Engineer: The target is a flavodoxin-like domain-containing protein, with this sequence: MSNLEIIIGSQMGSAEYVAEQLAEDLESRSVSCNLHEQPDLSECTGDTWLIVTSTYGAGDYPENLLPFISQLQAKSDMSHIKFAVVGIGDSSYDTYNYAAINGAKLLTDKGAKPLLPTLTIDVLDEALPEDTALEWLPELSEILKAS

The starting minibinder is: MIELIKEFLELIDNPNSTAEELGEALDKLEKEYKKRKGEFSEEKQKKYDKAIFLQKFFVEYVEKNGGKIVLNQESGIVYNDIKKLLERLLQ

Structure prediction before any mutation:
Amino acid sequence: MSNLEIIIGSQMGSAEYVAEQLAEDLESRSVSCNLHEQPDLSECTGDTWLIVTSTYGAGDYPENLLPFISQLQAKSDMSHIKFAVVGIGDSSYDTYNYAAINGAKLLTDKGAKPLLPTLTIDVLDEALPEDTALEWLPELSEILKAS
Amino acid sequence: MIELIKEFLELIDNPNSTAEELGEALDKLEKEYKKRKGEFSEEKQKKYDKAIFLQKFFVEYVEKNGGKIVLNQESGIVYNDIKKLLERLLQ
Repeated sequence: MSNLEIIIGSQMGSAEYVAEQLAEDLESRSVSCNLHEQPDLSECTGDTWLIVTSTYGAGDYPENLLPFISQLQAKSDMSHIKFAVVGIGDSSYDTYNYAAINGAKLLTDKGAKPLLPTLTIDVLDEALPEDTALEWLPELSEILKAS
Repeated sequence: MIELIKEFLELIDNPNSTAEELGEALDKLEKEYKKRKGEFSEEKQKKYDKAIFLQKFFVEYVEKNGGKIVLNQESGIVYNDIKKLLERLLQ
């Protein structure tokens, strides 16, 4: 089985930490993961992607993700890609989780197949973001095993 | 550990705190944690590990942002995450 490509959009560590916790859990379930902290599309060679990203500024992608997004925008067809997205945001902002939402839309507009609805995590919730993500992860893990 | 946690919490909520003050408080917290790590449950260790990880990013952010704490969408996410973790460690 090819590696799950975990694509991280993180400037201040929150999405990076969540991605690392998800990778650890997936590895314990025999799903091999590649973590991309400075994502480069040419290095994301597997067909199954997990994007974990926070939202910057007024709804922008984090700076480390911008080169990857630019590469992706230049592609005409991504129909071979299956993906899921986890977003970490703050619901007090009008642009809550826009990076996750817009990233998912960019991929689906190019023909990629979402494996699950985008998970949007609110840092204002009582639960720690990684706990929310880990509770969701079994749904993804089952889909990956059926593939 | 309680006093070191409270020190950082006071600094992060003070708009006049400098990156140097935050970094020194983090340094003291990290050093004491490393010395006492085995005394804590695995659950507490994970919380300490995450908190210290995020605090390092936050201190770097303050340095890059002219030495001031400025909360925006992304720094606010990390700020809230750090506070939640540290407050749970006080309980």

Analyst: All structures and binding effects here are computed predictions, with no experimental measurements behind them.

Engineer: The binder's K50, in helix 3, lies against the target's Y17 and forms a salt bridge with its E130. Before I put K50Q on the order sheet, does it hurt predicted binding?

Analyst: Yes, predicted binding suffers, so the starting design remains our template, the best so far. Glutamine still touches Y17, but the salt bridge becomes a hydrogen bond. New polar contacts elsewhere apparently cannot replace the charge pairing.

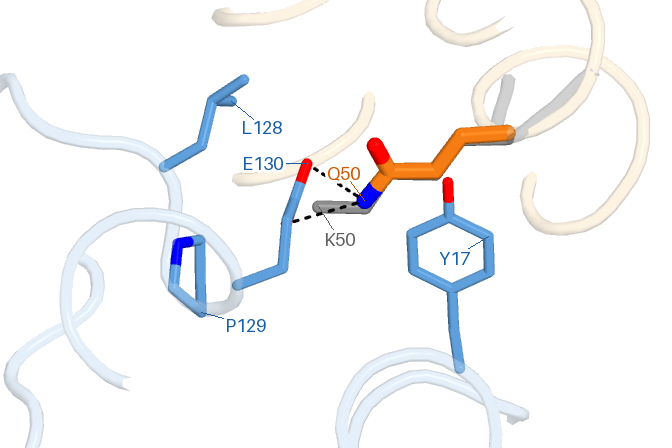
K50Q beside the target's Y17 and E130, with the old side chain gray, the new one orange and target residues blue. In every panel, a dashed line is a polar contact in that particular model; the text counts only contacts that most of the models share.

Engineer: Our E74, in helix 4, hydrogen-bonds to the backbone of the target's Q11 and M12 and touches Y56. Is the E74P variant predicted to hold on more tightly?

Analyst: No, its modelled grip loosens drastically. Only the Y56 contact survives. Proline cannot make those hydrogen bonds, which probably anchor the binder to this loop.

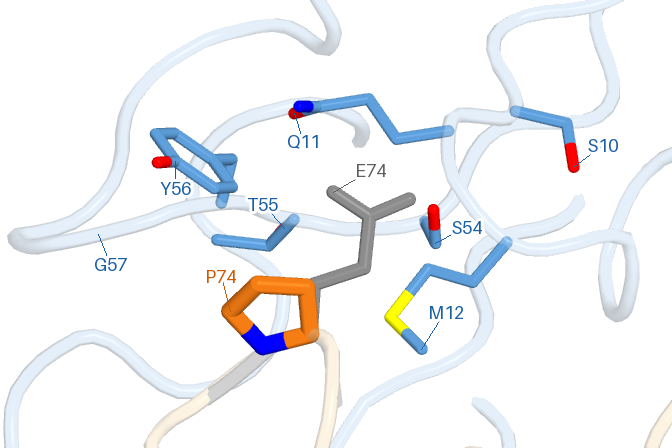
E74P near the target's Q11, M12 and Y56.

Engineer: Farther along helix 4, L85 rests on the target's L128. Give me a call on L85Y: keep, cut, or indifferent?

Analyst: Cut; predicted binding is far worse. The variant has no reliable placement on the target, so I can only suspect that tyrosine is too bulky here.

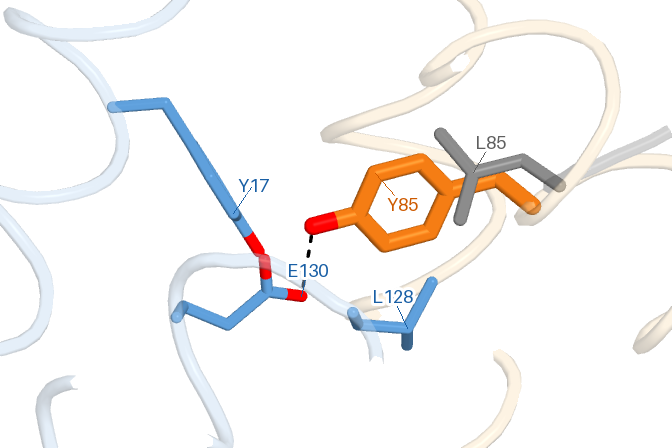
L85Y with the target's Y17, L128 and E130.

Engineer: I77, also in helix 4, sits against the target's I88, G89 and V123. Would I77V cost us predicted affinity?

Analyst: No, it is predicted to help, and this becomes the template. Valine keeps the same partners, while our Q73 gives up backbone bonds with the target's G57 and Y93 and settles toward G89, D90 and T95. Removing a methyl group may let the helix seat better.

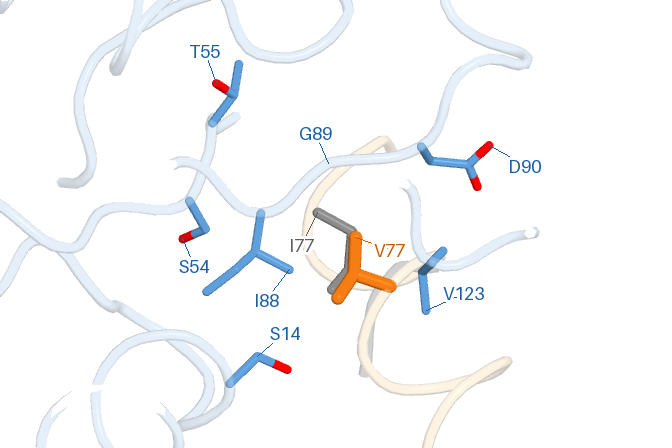
I77V near the target's I88, G89 and V123.

Engineer: In helix 3, F57 covers the target's Q11, M12 and G13. Does F57M tighten the modelled hold?

Analyst: Seemingly not; the predicted hold weakens, so phenylalanine stays. Methionine reaches only M12. A flat ring probably covers this stretch better than a flexible chain.

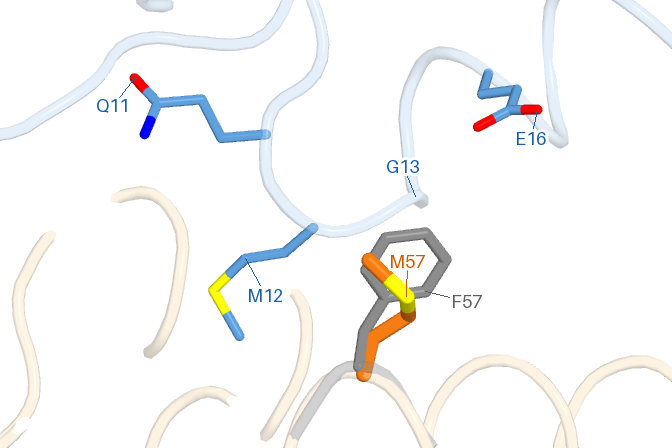
F57M beside the target's Q11, M12 and G13.

Engineer: V70, in a binder loop, has no lasting contact with the target. What's your call on V70T?

Analyst: Indifferent; computed binding is flat, and the template stands. Threonine doesn't engage the target either, and a contact gained between our F53 and the target's Y17 makes no evident difference.

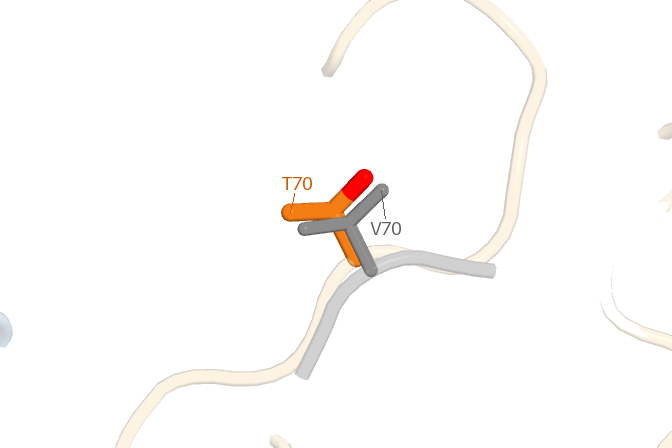
V70T, with no target residue close enough to draw.

Engineer: Q73, in helix 4, nestles among the target's T55, G89, D90, Y93 and Y96. It hydrogen-bonds to T95 and to the backbone of D90, T95 and N97. Does Q73E hurt in the predictions?

Analyst: No, predicted binding improves, and Q73E joins the template. Glutamate keeps all of that except the bond to T95's backbone. The contacts alone don't explain the gain, though a carboxylate may accept hydrogen bonds from backbone NH groups more strongly.

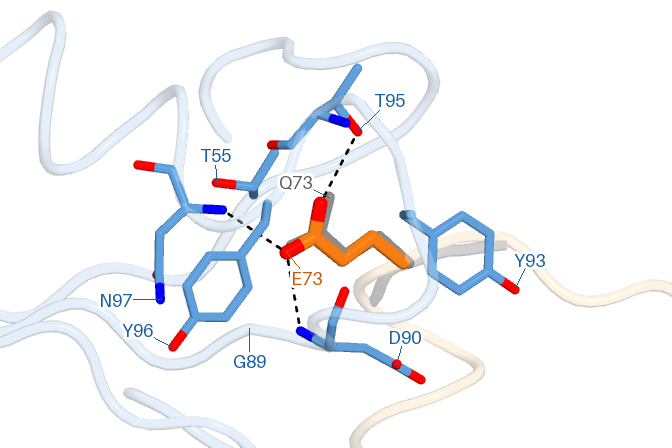
Q73E among the target's T55, D90, Y93, T95 and N97.

Engineer: Our F57 lies over the target's Q11 to G13, and our V77 meets its I88, G89 and V123. Is a variant with both F57K and V77I expected to grip harder?

Analyst: No, its expected grip loosens, and neither edit stays. Lysine touches only M12. Isoleucine keeps valine's partners, but our E73 loses the target's G89 and D90. Both changes look unfavorable, though this variant cannot divide the blame.

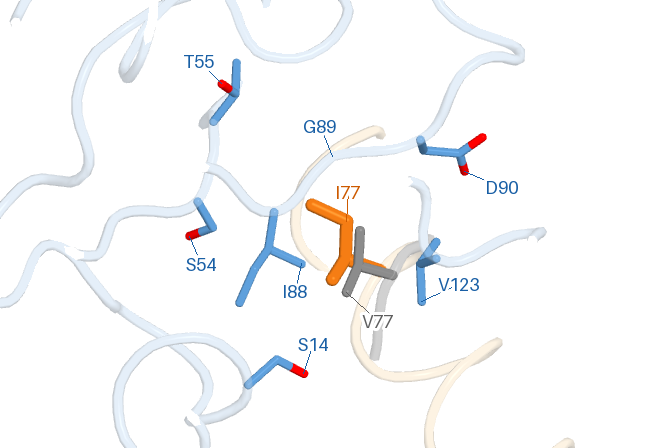
V77I near the target's I88, G89, D90 and V123.

Engineer: G76, in helix 4, only grazes the target's D90 and V123. Keep, cut, or indifferent on G76S?

Analyst: Keep; predicted binding improves, giving a new template. Serine hydrogen-bonds to D90 and touches the target's Y93. Its small hydroxyl side chain probably uses space that glycine leaves empty.

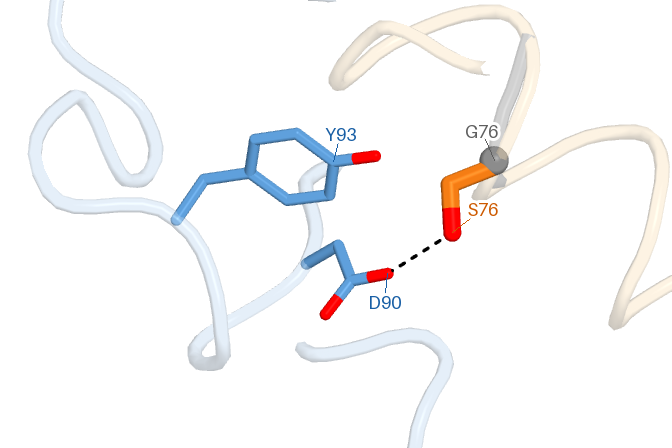
G76S beside the target's D90 and Y93.

Engineer: Our loop residue N16 makes no consistent target contact. Before I order N16E, is any harm predicted?

Analyst: No, it's essentially neutral in the model, so we retain asparagine. Glutamate finds no partner either, and its charge is presumably too distant to matter.

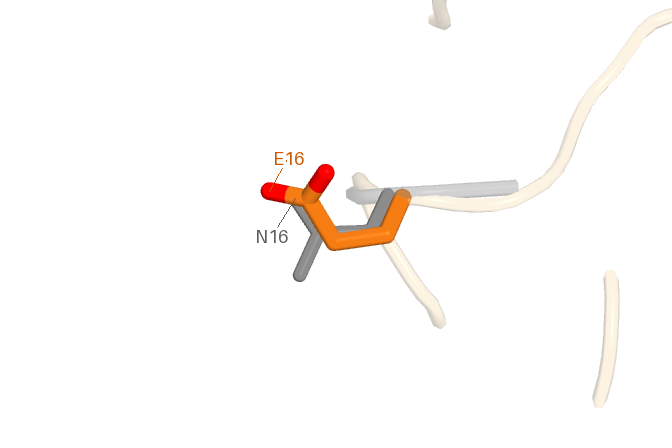
N16E, with no target residue within drawing range.

Engineer: D13, in our helix 1, also lacks a steady partner on the target. Does D13M strengthen the computed grip?

Analyst: Seemingly not; the computed grip stays similar, and the template is unchanged. Methionine has no stable target contact, so its hydrophobic surface likely adds nothing to the interface.

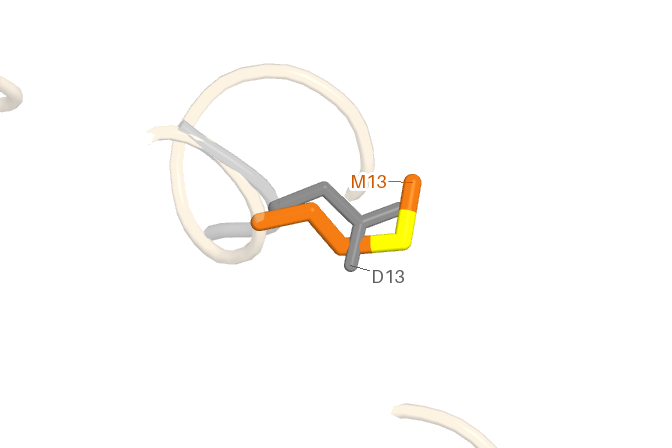
D13M, with no target residue nearby to show.

Engineer: Y61, in helix 3, leans on the target's M12. Your verdict on Y61H?

Analyst: Indifferent; predicted binding is about level, and tyrosine stays. Histidine still meets M12, suggesting that either ring is adequate.

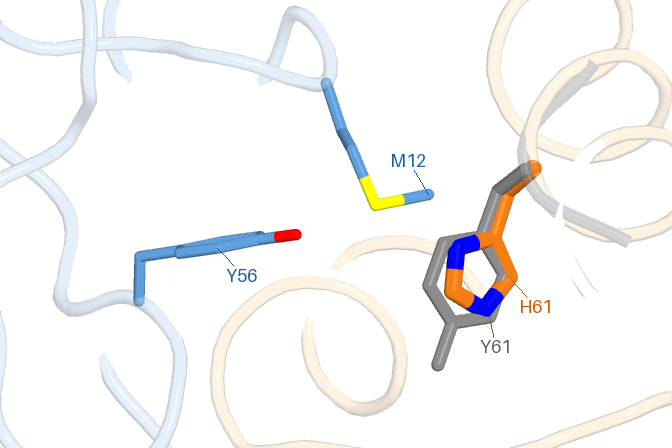
Y61H near the target's M12 and Y56.

Engineer: F53, in helix 3, touches the target's G13. D81, in helix 4, touches its P129 and sits near the like-charged E130. Do F53Y and D81E together damage predicted binding?

Analyst: No, they are predicted to help, and both enter the template. The old contacts at both positions persist, while Y53 adds a hydrogen bond to the target's E16 and E81 adds one to its S14. Our R88 stops touching the target's L128. Either new bond could account for the gain.

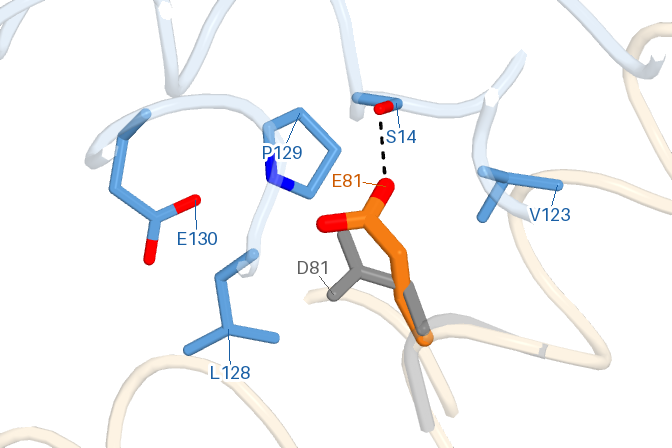
D81E near the target's S14, P129 and E130.

Engineer: So our E81 now bonds to the target's S14 and touches P129. Is E81D alone, with Y53 retained, predicted to bind more tightly?

Analyst: No, the modelled grip slackens, so E81 stays. Aspartate keeps P129 and remains near E130 but loses the S14 bond. Glutamate's extra reach probably matters. That supports a contribution from E81, while Y53's share remains unknown.

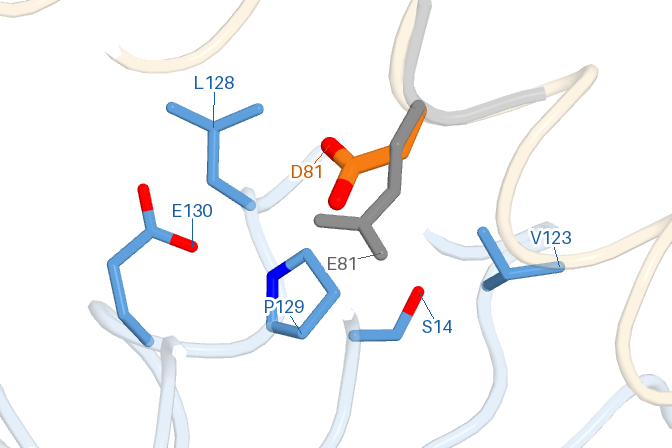
E81D with the target's S14, P129 and E130.

Engineer: Our V77 still rests on the target's I88, G89 and V123. What's the call on V77I by itself?

Analyst: Cut; computed binding worsens. Isoleucine has the same partners, but our E73 loses its packing against the target's G89, D90 and Y96. The extra methyl seems to disturb E73's fit a helical turn away, consistent with the earlier isoleucine variants.

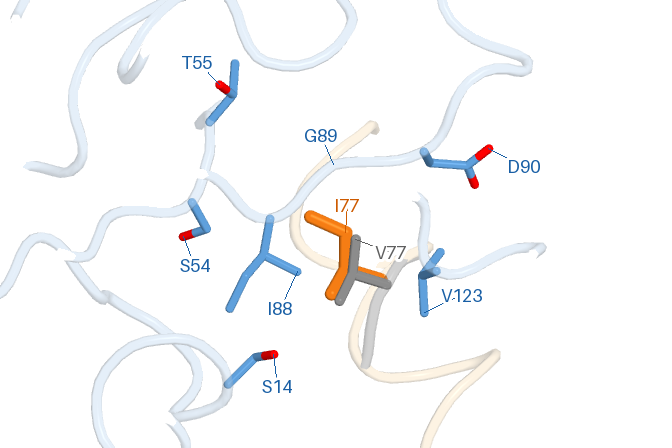
V77I beside the target's I88, G89, D90 and V123.

Engineer: At that same site against the target's I88, G89 and V123, would V77W hurt predicted binding?

Analyst: Yes, severely in the prediction, so valine stays. No trustworthy bound arrangement emerges. If isoleucine already crowds the site, tryptophan is probably much too large.

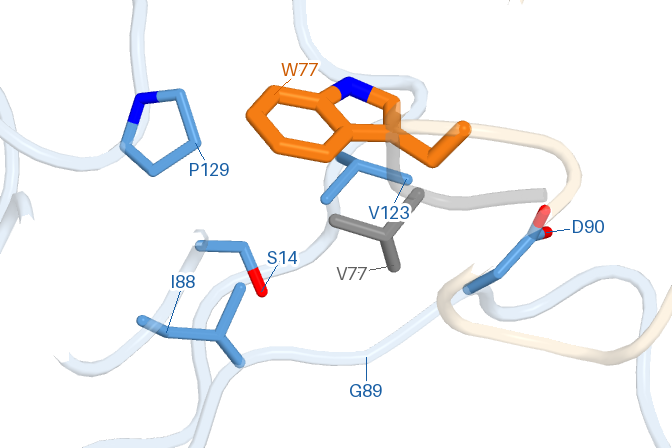
V77W with the target's I88, G89, V123 and P129.

Engineer: Our E73 hydrogen-bonds to the target's D90, T95 and N97, and our E74 to its Q11, M12, S54 and T55. Does combining E73L and E74Y give a firmer modelled hold?

Analyst: No, the modelled hold is far weaker, and both glutamates stay. Leucine touches the target's T55, Y93 and T95 without hydrogen bonding. Tyrosine packs against Q11, M12 and Y56 but bonds only to Q11's backbone. Losing so much of the polar network is the likely cause, though the edits' effects cannot be separated.

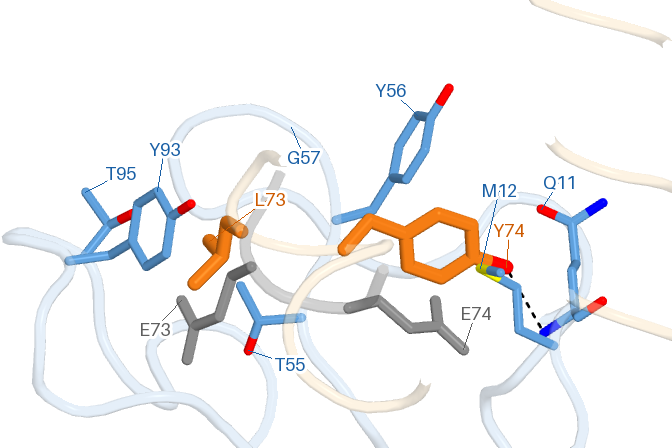
E73L and E74Y among the target's Q11, M12, T55, Y56, Y93 and T95.

Engineer: Our F57 spans the target's Q11, M12 and G13. Keep, cut, or indifferent on F57Y?

Analyst: Indifferent; predicted binding is essentially unchanged, so F57 remains. Tyrosine covers the same stretch, unlike methionine or lysine. The ring seems to be what counts.

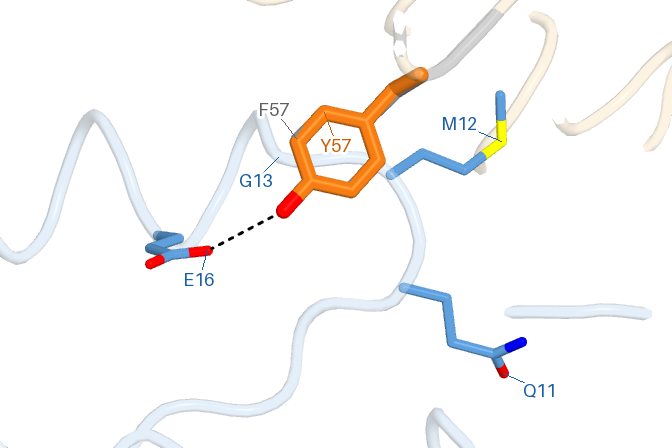
F57Y beside the target's Q11, M12 and G13.

Engineer: Which design comes out best overall?

Analyst: The template carrying F53Y, Q73E, G76S, I77V and D81E. It is predicted to bind far better than the start, with a confidently modelled interface. Its sequence is: MIELIKEFLELIDNPNSTAEELGEALDKLEKEYKKRKGEFSEEKQKKYDKAIYLQKFFVEYVEKNGGKIVLNEESSVVYNEIKKLLERLLQ

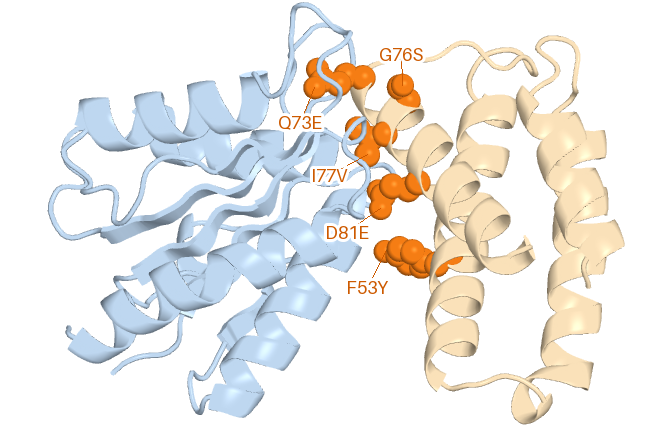
The final complex, with the target pale blue, the binder pale orange and side chains that differ from the start as orange spheres.

Engineer: What does this target want from a binder?

Analyst: The predictions favor a helix 4 that fits closely into the target's loops. They prefer glutamate at binder position 73, bonding to the target's D90, T95 and N97, and at 74, bonding to its Q11, M12 and S54. Nearby, they favor small side chains: serine at 76 for the target's D90, and valine at 77 against its I88, G89 and V123. Glutamate at 81 reaches the target's S14, and leucine at 85 suits its L128. Our K84 and R88 also bond to the target's backbone, but no variant tests them.

On helix 3, the predictions favor a positive charge at 50 for the target's E130 and an aromatic ring at 57 over its Q11 to G13. Tyrosine at 53 bonds to the target's E16, though its own benefit is unproven. Position 61 accepts either ring tried, and the edits at 13, 16 and 70 barely matter.

The predictions argue against extra bulk at 77, tyrosine at 85, proline at 74 and replacing the glutamates at 73 and 74 together with hydrophobic residues. They also disfavor neutralizing 50, shortening 81 or giving up the ring at 57.